# Design review: a minibinder against an alphaproteobacterial histidine kinase

The target is a histidine kinase from Alphaproteobacteria.

Target sequence: MNDMVLIVEDELFVVLDLEDLVAEEGLGISAHCGTVAATMRTLDRERPQLAILDVRLPDGEVFPAADRLQEMEIPIIFHSGHANESDLRSRYPDAQICAKPSSPSRLRSAMRKAMAGNS

Starting binder sequence: QGYEEIPFDSLAPADQAVVQARVDEFVAENAGEIAVPLEMVHRFSAANGEILYLDVRLDPDGVTVRIFRRVQ

Structure prediction before any mutation:
């Protein structure tokens, strides 16, 4: 089995930065989706070990995918520059929130915590 | 602090082979109906040790392949 990290982000260069971090943490393969629609299709077919989500995407906010990931008990890291953290914490109490811009160190810490188990 | 796109033809033959194999694999995995655009990124070490990033997008209209390197 490949341990898949799902990256949901529409800005390619942010995806490339996150790919570097996933590789450096040894977390296996990553998959990338740039829209809510593509994310939902991926979740119909695959179960990721971790999801890193931007909140705003070209076709709307990521919450349908986040709700499904939470139901699947998949760890969520929100990586967003324009999110109401209070609302995210209330709706997704187990998710970690990394506001853009986040340092590589903070993102790596969030990934390690997520992979150690649900927190 | 950024990325620059580089042409496929500028890659060493071994790196061209890696890129082509991953593109072919992604296309084959999704040979059925493509209702929404699909995209994958493949980070790999080039023959010279440099890290390259392959971006592949599948649309109903075709396949788009882009290759990037990090700019120092």
């Amino acid at each position: 089995m490949n341990d898949m990290v799902l990256i949901v982000e529409d800005e390619l260069f942010v995806v490339l930065d996150l790919e570097d971090l996933v590789a450096e943490e040894g977390l296996g393969i990553s998959a990338h989706c740039g829209t809510v629609a593509a994310t939902m299709r991926t979740l119909d077919r695959e179960r990721p070990q971790l999801a890193i989500l931007d909140v705003r995407l070209p076709d709307g906010e990521v919450f349908p995918a986040a709700d499904r990931l939470q139901e699947m008990e998949i760890p969520i890291i929100f990586h967003s520059g324009h999110a109401n953290e209070s609302d995210l914490r209330s709706r997704y109490p187990d998710a970690q929130i990394c506001a853009k811009p986040s340092s590589p160190s903070r993102l790596r810490s969030a990934m390690r915590k997520a992979m150690a188990g649900n927190s | 602090q950024g990325y620059e796109e580089i042409p496929f033809d500028s890659l060493a033959p071994a790196d061209q082979a890696v890129v082509q194999a991953r593109v072919d694999e992604f296309v084959a995995e999704n040979a059925g109906e493509i209702a929404v655009p699909l995209e994958m990124v493949h980070r790999f070490s080039a023959a010279n040790g440099e890290i390259l990033y392959l971006d592949v997008r599948l649309d109903p209209d075709g396949v788009t392949v882009r290759i990037f390197r990090r700019v120092q």

All structures and binding effects described here are computed predictions, not experimental findings.

## Step 1: p.Tyr53Leu

Predicted engagement of the target by the p.Tyr53Leu variant wanes sharply compared with the starting binder, which serves as the reference. Tyr53, on the binder's third strand, lies against target Leu16 and Asp20 and hydrogen-bonds to Asp20. With leucine, no reliable bound arrangement emerges. Leucine is hydrophobic but has neither the ring's reach nor its hydroxyl, and either loss could matter at this partly polar site. Tyr53 stays.

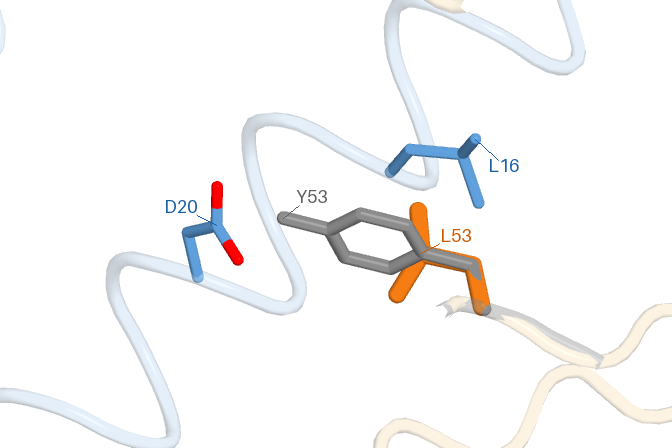
Close-up of p.Tyr53Leu overlaid on the reference pose, with the old side chain gray, the new one orange, and target Leu16 and Asp20 blue. These views use one predicted model apiece and draw its polar contacts as dashes; only those that persist from model to model count as bonds in the text.

## Step 2: p.Arg43Pro

The way I see it, p.Arg43Pro is a large loss for predicted binding. Arg43, on the binder's second strand, forms a salt bridge with target Asp20 and rests against Glu19 and Ala23 on the same target helix. The proline variant cannot be placed on the target with confidence. Proline removes the charge and may also distort the strand, and this step cannot separate those effects. The reference is unchanged.

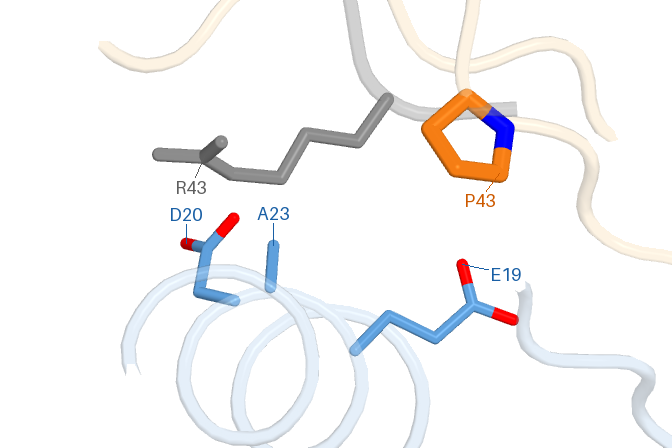
Binder replacement p.Arg43Pro beside target Glu19, Asp20 and Ala23.

## Step 3: p.Tyr3Arg

Looking at p.Tyr3Arg, the computed binding verdict is strongly unfavorable. Tyr3, on the binder's first strand, sits against target Phe13, Leu16 and Asp17, and hydrogen-bonds to both the side chain and the backbone of Asp17. Arginine could in principle pair with that aspartate, yet the variant has no dependable binding mode. A complementary charge seems a poor substitute for the ring and its hydroxyl, and Tyr3 is retained.

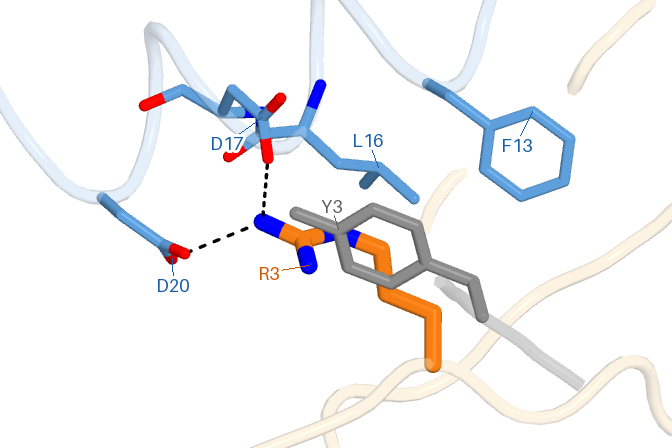
Binder replacement p.Tyr3Arg with target Phe13, Leu16, Asp17 and Asp20.

## Step 4: p.Arg43Lys

The replacement p.Arg43Lys appears to impair modelled binding severely. Lysine keeps the positive charge that binder Arg43 offers to target Asp20, but the variant's placement is uncertain. Charge alone is therefore probably insufficient here: arginine reaches farther, and its flat guanidinium group can donate paired hydrogen bonds to a carboxylate. The reference keeps arginine.

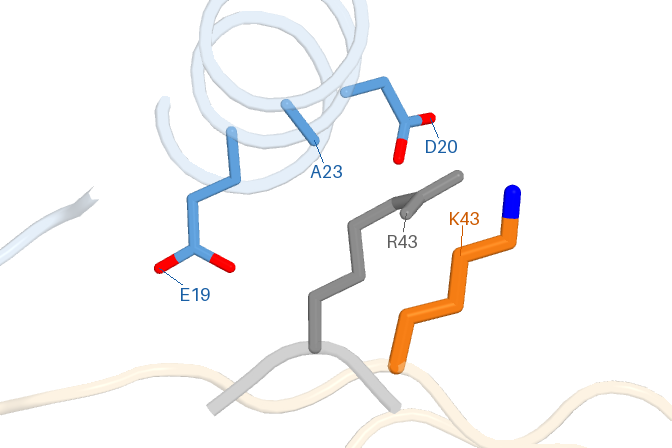
Target Glu19, Asp20 and Ala23 around binder replacement p.Arg43Lys.

## Step 5: p.Arg43Gln

Following p.Arg43Gln, the complex shows greatly impaired binding in the prediction. Glutamine can donate hydrogen bonds, but it is shorter than arginine and neutral, so it cannot reproduce the salt bridge to target Asp20. That is a plausible cause, although there is no trustworthy structure in which to check it. The replacement is dropped.

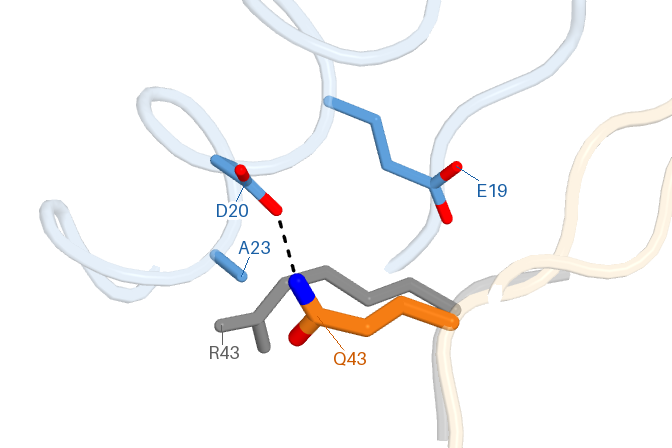
Close-up of binder p.Arg43Gln with target Glu19, Asp20 and Ala23.

## Step 6: p.Glu39Leu

Predicted affinity for p.Glu39Leu is heavily compromised. Glu39, on the binder's second strand, leans on His32 in a strand of the target, whereas the leucine variant finds no convincing position. The old contact does little to explain so large an effect, though the site may prefer a polar or acidic group to a hydrocarbon. Glu39 remains.

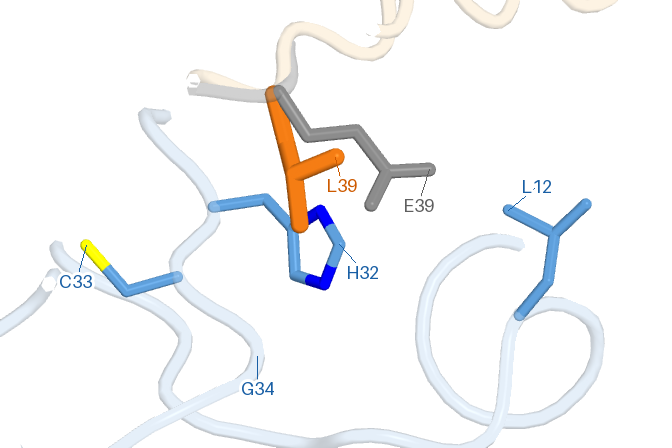
Binder p.Glu39Leu superimposed on the reference pose, with target Leu12, His32, Cys33 and Gly34.

## Step 7: p.Tyr3Ile

Engagement of the target by the p.Tyr3Ile variant is expected to fall steeply. The model no longer settles on a bound geometry. Isoleucine offers a nonpolar surface for target Phe13 and Leu16, but its short, branched side chain cannot make the tyrosine's hydrogen bonds to target Asp17. Hydrophobicity alone seems inadequate, and the reference stands.

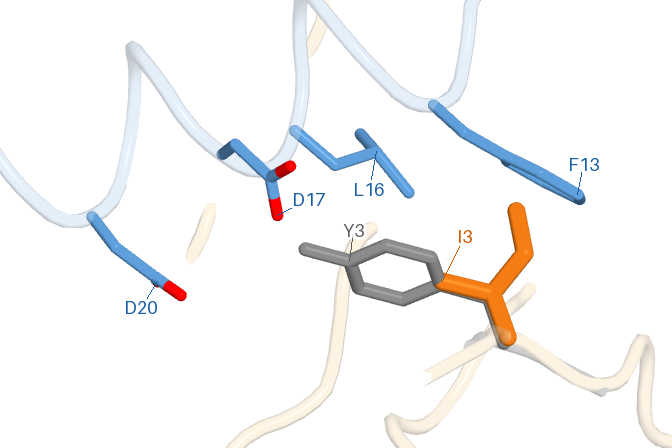
Binder p.Tyr3Ile overlaid on the reference pose, with target Phe13, Leu16, Asp17 and Asp20.

## Step 8: p.Glu39Tyr

As I read it, p.Glu39Tyr is a major loss for computed binding. A tyrosine might stack on target His32, where the glutamate rests, but no credible complex supports that idea. Since tyrosine carries a hydroxyl, simply including a polar group seems insufficient; the added bulk or the missing charge could be responsible. Binder Glu39 is kept.

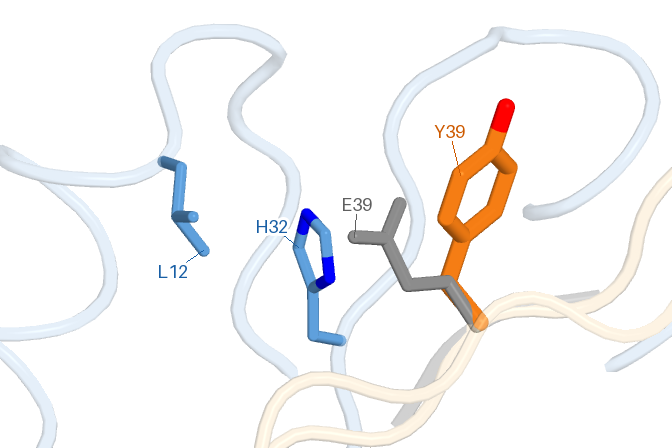
Binder p.Glu39Tyr laid over the reference pose, beside target Leu12 and His32.

## Step 9: p.Tyr3Met

For p.Tyr3Met, the predicted verdict on binding is very unfavorable. Methionine is flexible and might adapt to target Phe13 and Leu16, yet the variant's docking is unresolved. Like isoleucine, it lacks both the aromatic face and a side-chain donor for target Asp17, and flexibility apparently makes up for neither. The reference keeps Tyr3.

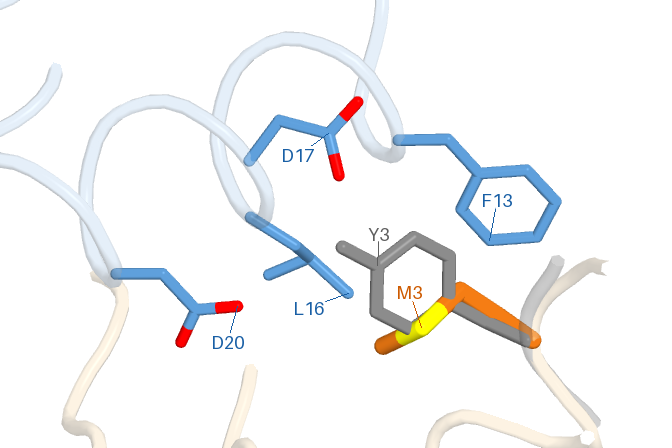
Binder p.Tyr3Met superimposed on the reference pose, with target Phe13, Leu16, Asp17 and Asp20.

## Step 10: p.Tyr3Asn

In the model, p.Tyr3Asn appears to weaken binding drastically. No new contacts can be assigned reliably. Asparagine can hydrogen-bond, but it is probably too short and polar to cover target Phe13 and Leu16 while reaching Asp17. Taken with the other replacements of binder Tyr3, this suggests that the site needs ring packing and hydrogen bonding together. The starting binder is still the reference.

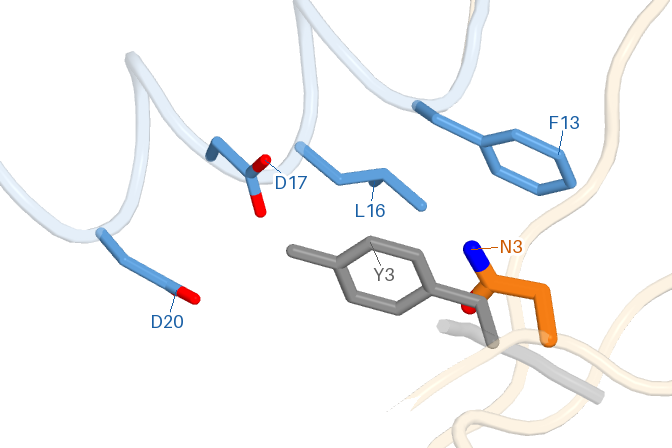
Target Phe13, Leu16, Asp17 and Asp20 around binder replacement p.Tyr3Asn.

## Step 11: p.Leu38His

Following p.Leu38His, the complex shows improved predicted binding. Leu38, on the binder's second strand, lies against target Arg41, while the histidine only grazes that residue, so the contacts do not explain the gain. A polar ring may simply be more comfortable than leucine beside a charged side chain. His38 is carried forward in the new reference.

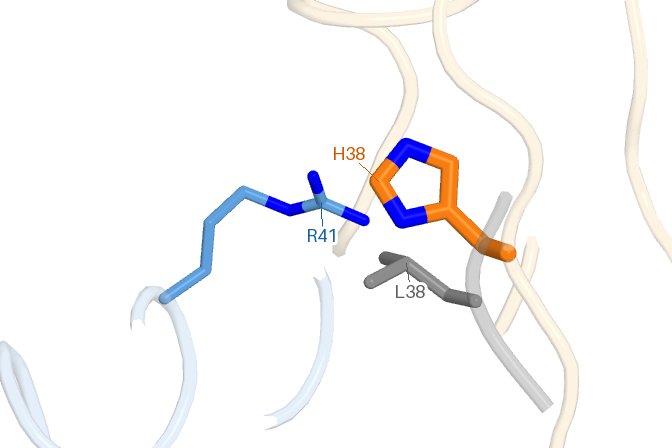
Binder replacement p.Leu38His next to target Arg41.

## Step 12: p.Asp55Tyr

Computed affinity for p.Asp55Tyr is improved. Asp55, on the binder's third strand, contacts target Leu12, and tyrosine keeps the same partner. The likely benefit is a better chemical match, since an aromatic ring can cover a leucine without the cost of stripping water from a carboxylate. Elsewhere, binder Arg43 now also packs against target Asp20. Tyr55 joins His38 in the reference.

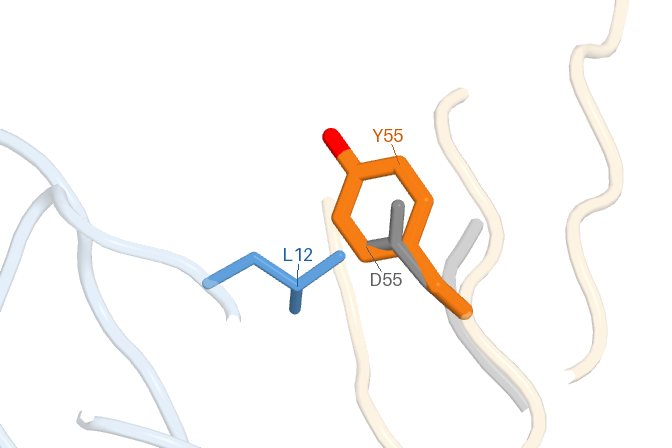
Binder replacement p.Asp55Tyr next to target Leu12.

## Step 13: p.Gln1His

Modelled engagement of the target by the p.Gln1His variant persists essentially unchanged. This position lies in a loop at the binder's amino terminus, and neither glutamine nor histidine keeps a lasting contact with the target, which probably accounts for the indifference. The reference retains Gln1.

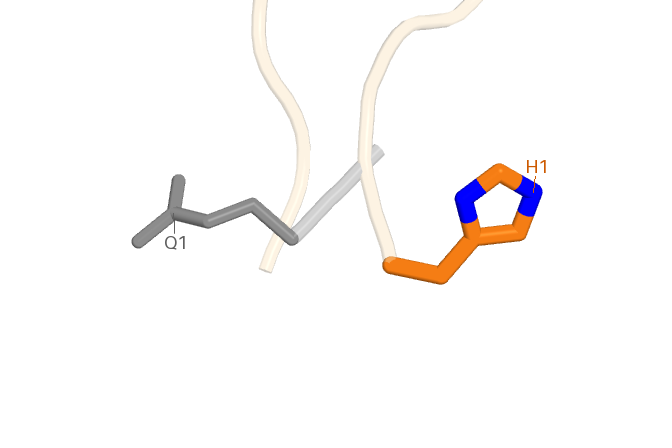
Binder replacement p.Gln1His, with no target residue near enough to be drawn.

## Step 14: p.Arg43His

To my eye, p.Arg43His is a large loss for expected binding. In the reference, binder Arg43 touches target Glu19, Asp20 and Ala23 and forms the salt bridge with Asp20. Histidine still meets Glu19 and Ala23 and adds a hydrogen bond to Glu19, but it loses Asp20. Being shorter and mostly neutral, it seems unable to replace that ion pair, in keeping with the other variants here. Arg43 stays.

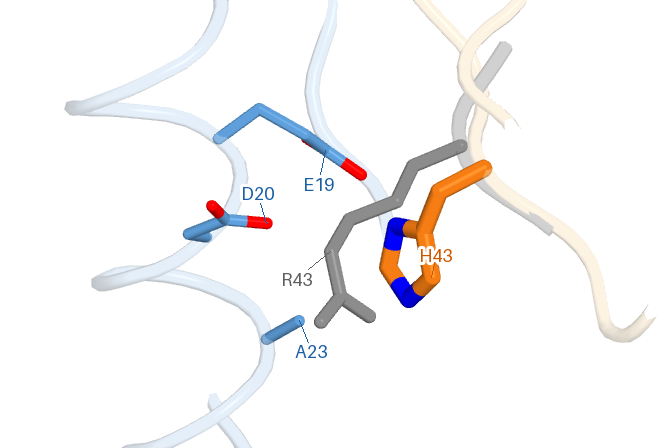
Binder replacement p.Arg43His with target Glu19, Asp20 and Ala23.

## Step 15: p.Glu33Asp

Looking at p.Glu33Asp, the predicted binding verdict is favorable. Glu33, in a binder loop, only brushes target Arg45, whereas aspartate forms a salt bridge with it. Nearby, binder Val36 gains packing against target Ala37 and Ala38, and its backbone hydrogen-bonds to target Arg41. Binder Arg43 gives up its packing against target Glu19 and Asp20 but keeps its salt bridge.

The charge is unchanged, so geometry is the likely cause: a shorter side chain may pair with the arginine while letting the loop settle closer to the target helix. Asp33 enters the reference.

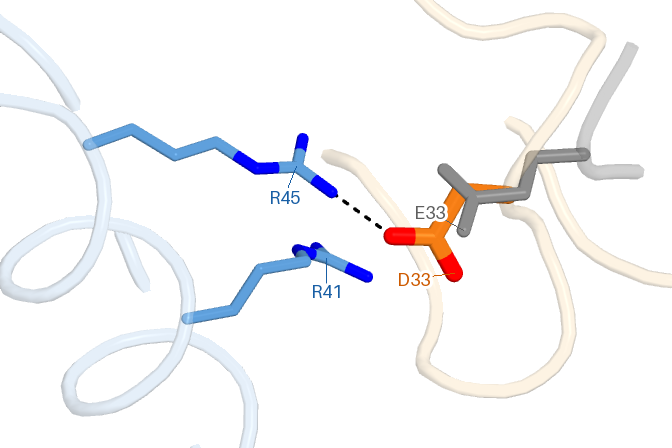
Binder replacement p.Glu33Asp beside target Arg41 and Arg45.

## Step 16: p.Glu39Met

The replacement p.Glu39Met appears to impair computed binding greatly. In the current reference, binder Glu39 rests on target His32 and hydrogen-bonds to the backbone of target Gly34. Methionine instead lies against target Asp10 and Gly34, without that bond. The neighboring binder loop also loosens: Asp33 loses its salt bridge to target Arg45, and Val36 leaves target Ala37 and Ala38, although binder Arg43 regains contact with target Glu19.

The carboxylate may help hold this part of the binder in register, which would also fit the leucine and tyrosine results. The replacement is not carried forward.

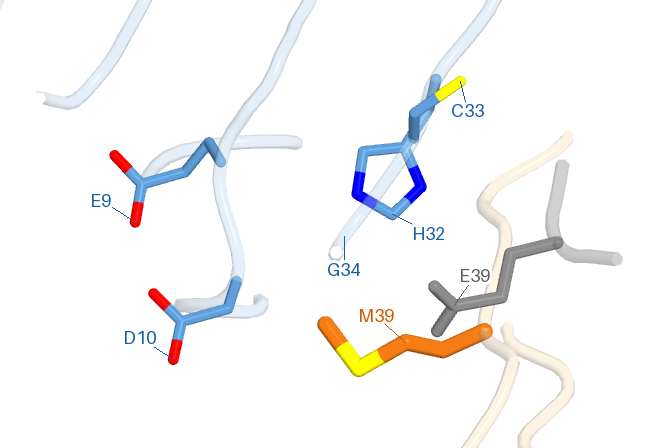
Binder replacement p.Glu39Met with target Glu9, Asp10, His32, Cys33 and Gly34.

## The resulting design

The best design overall is the reference from step 15, which combines p.Glu33Asp, p.Leu38His and p.Asp55Tyr. It is predicted to bind far better than the starting binder, and its interface is modelled with confidence.

Final binder sequence: QGYEEIPFDSLAPADQAVVQARVDEFVAENAGDIAVPHEMVHRFSAANGEILYLYVRLDPDGVTVRIFRRVQ

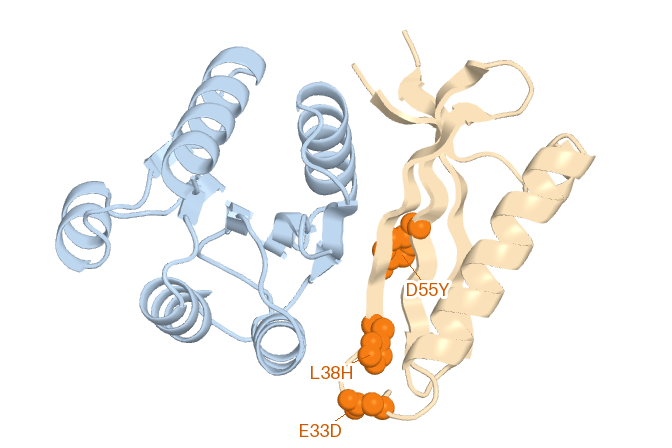
The whole final complex, with the target pale blue, the binder pale orange, and the side chains that differ from the start as orange spheres.

## What this target wants from a binder

The predictions favor aromatic and nonpolar cover for target Leu12, Phe13, Val15 and Leu16. Binder Tyr3 and Tyr53 provide it while hydrogen-bonding to target Asp17 and Asp20, respectively, and tyrosine is preferred to aspartate at binder position 55. Binder Val41 and Phe68 complete this surface, though neither is tested by a replacement. At the acidic edge, target Asp20 pairs with binder Arg43 and the untested Arg70.

Along the target helix bearing Arg41 and Arg45, the predictions favor a close-fitting binder loop, with a short acid at position 33, Val36 against the target alanines, and backbone hydrogen bonds from Val36 and Pro37 to target Arg41. Histidine is preferred to leucine at binder position 38, and in the final model it both contacts and hydrogen-bonds to that arginine. Binder Glu39 ties this region to target His32 and Gly34.

The replacements to avoid, on these predictions, are those that remove tyrosine from binder positions 3 or 53, exchange Arg43 even for lysine, or put a hydrophobic or aromatic residue in place of Glu39. The modelled gains come from keeping those residues and refining the polarity and length of side chains around them.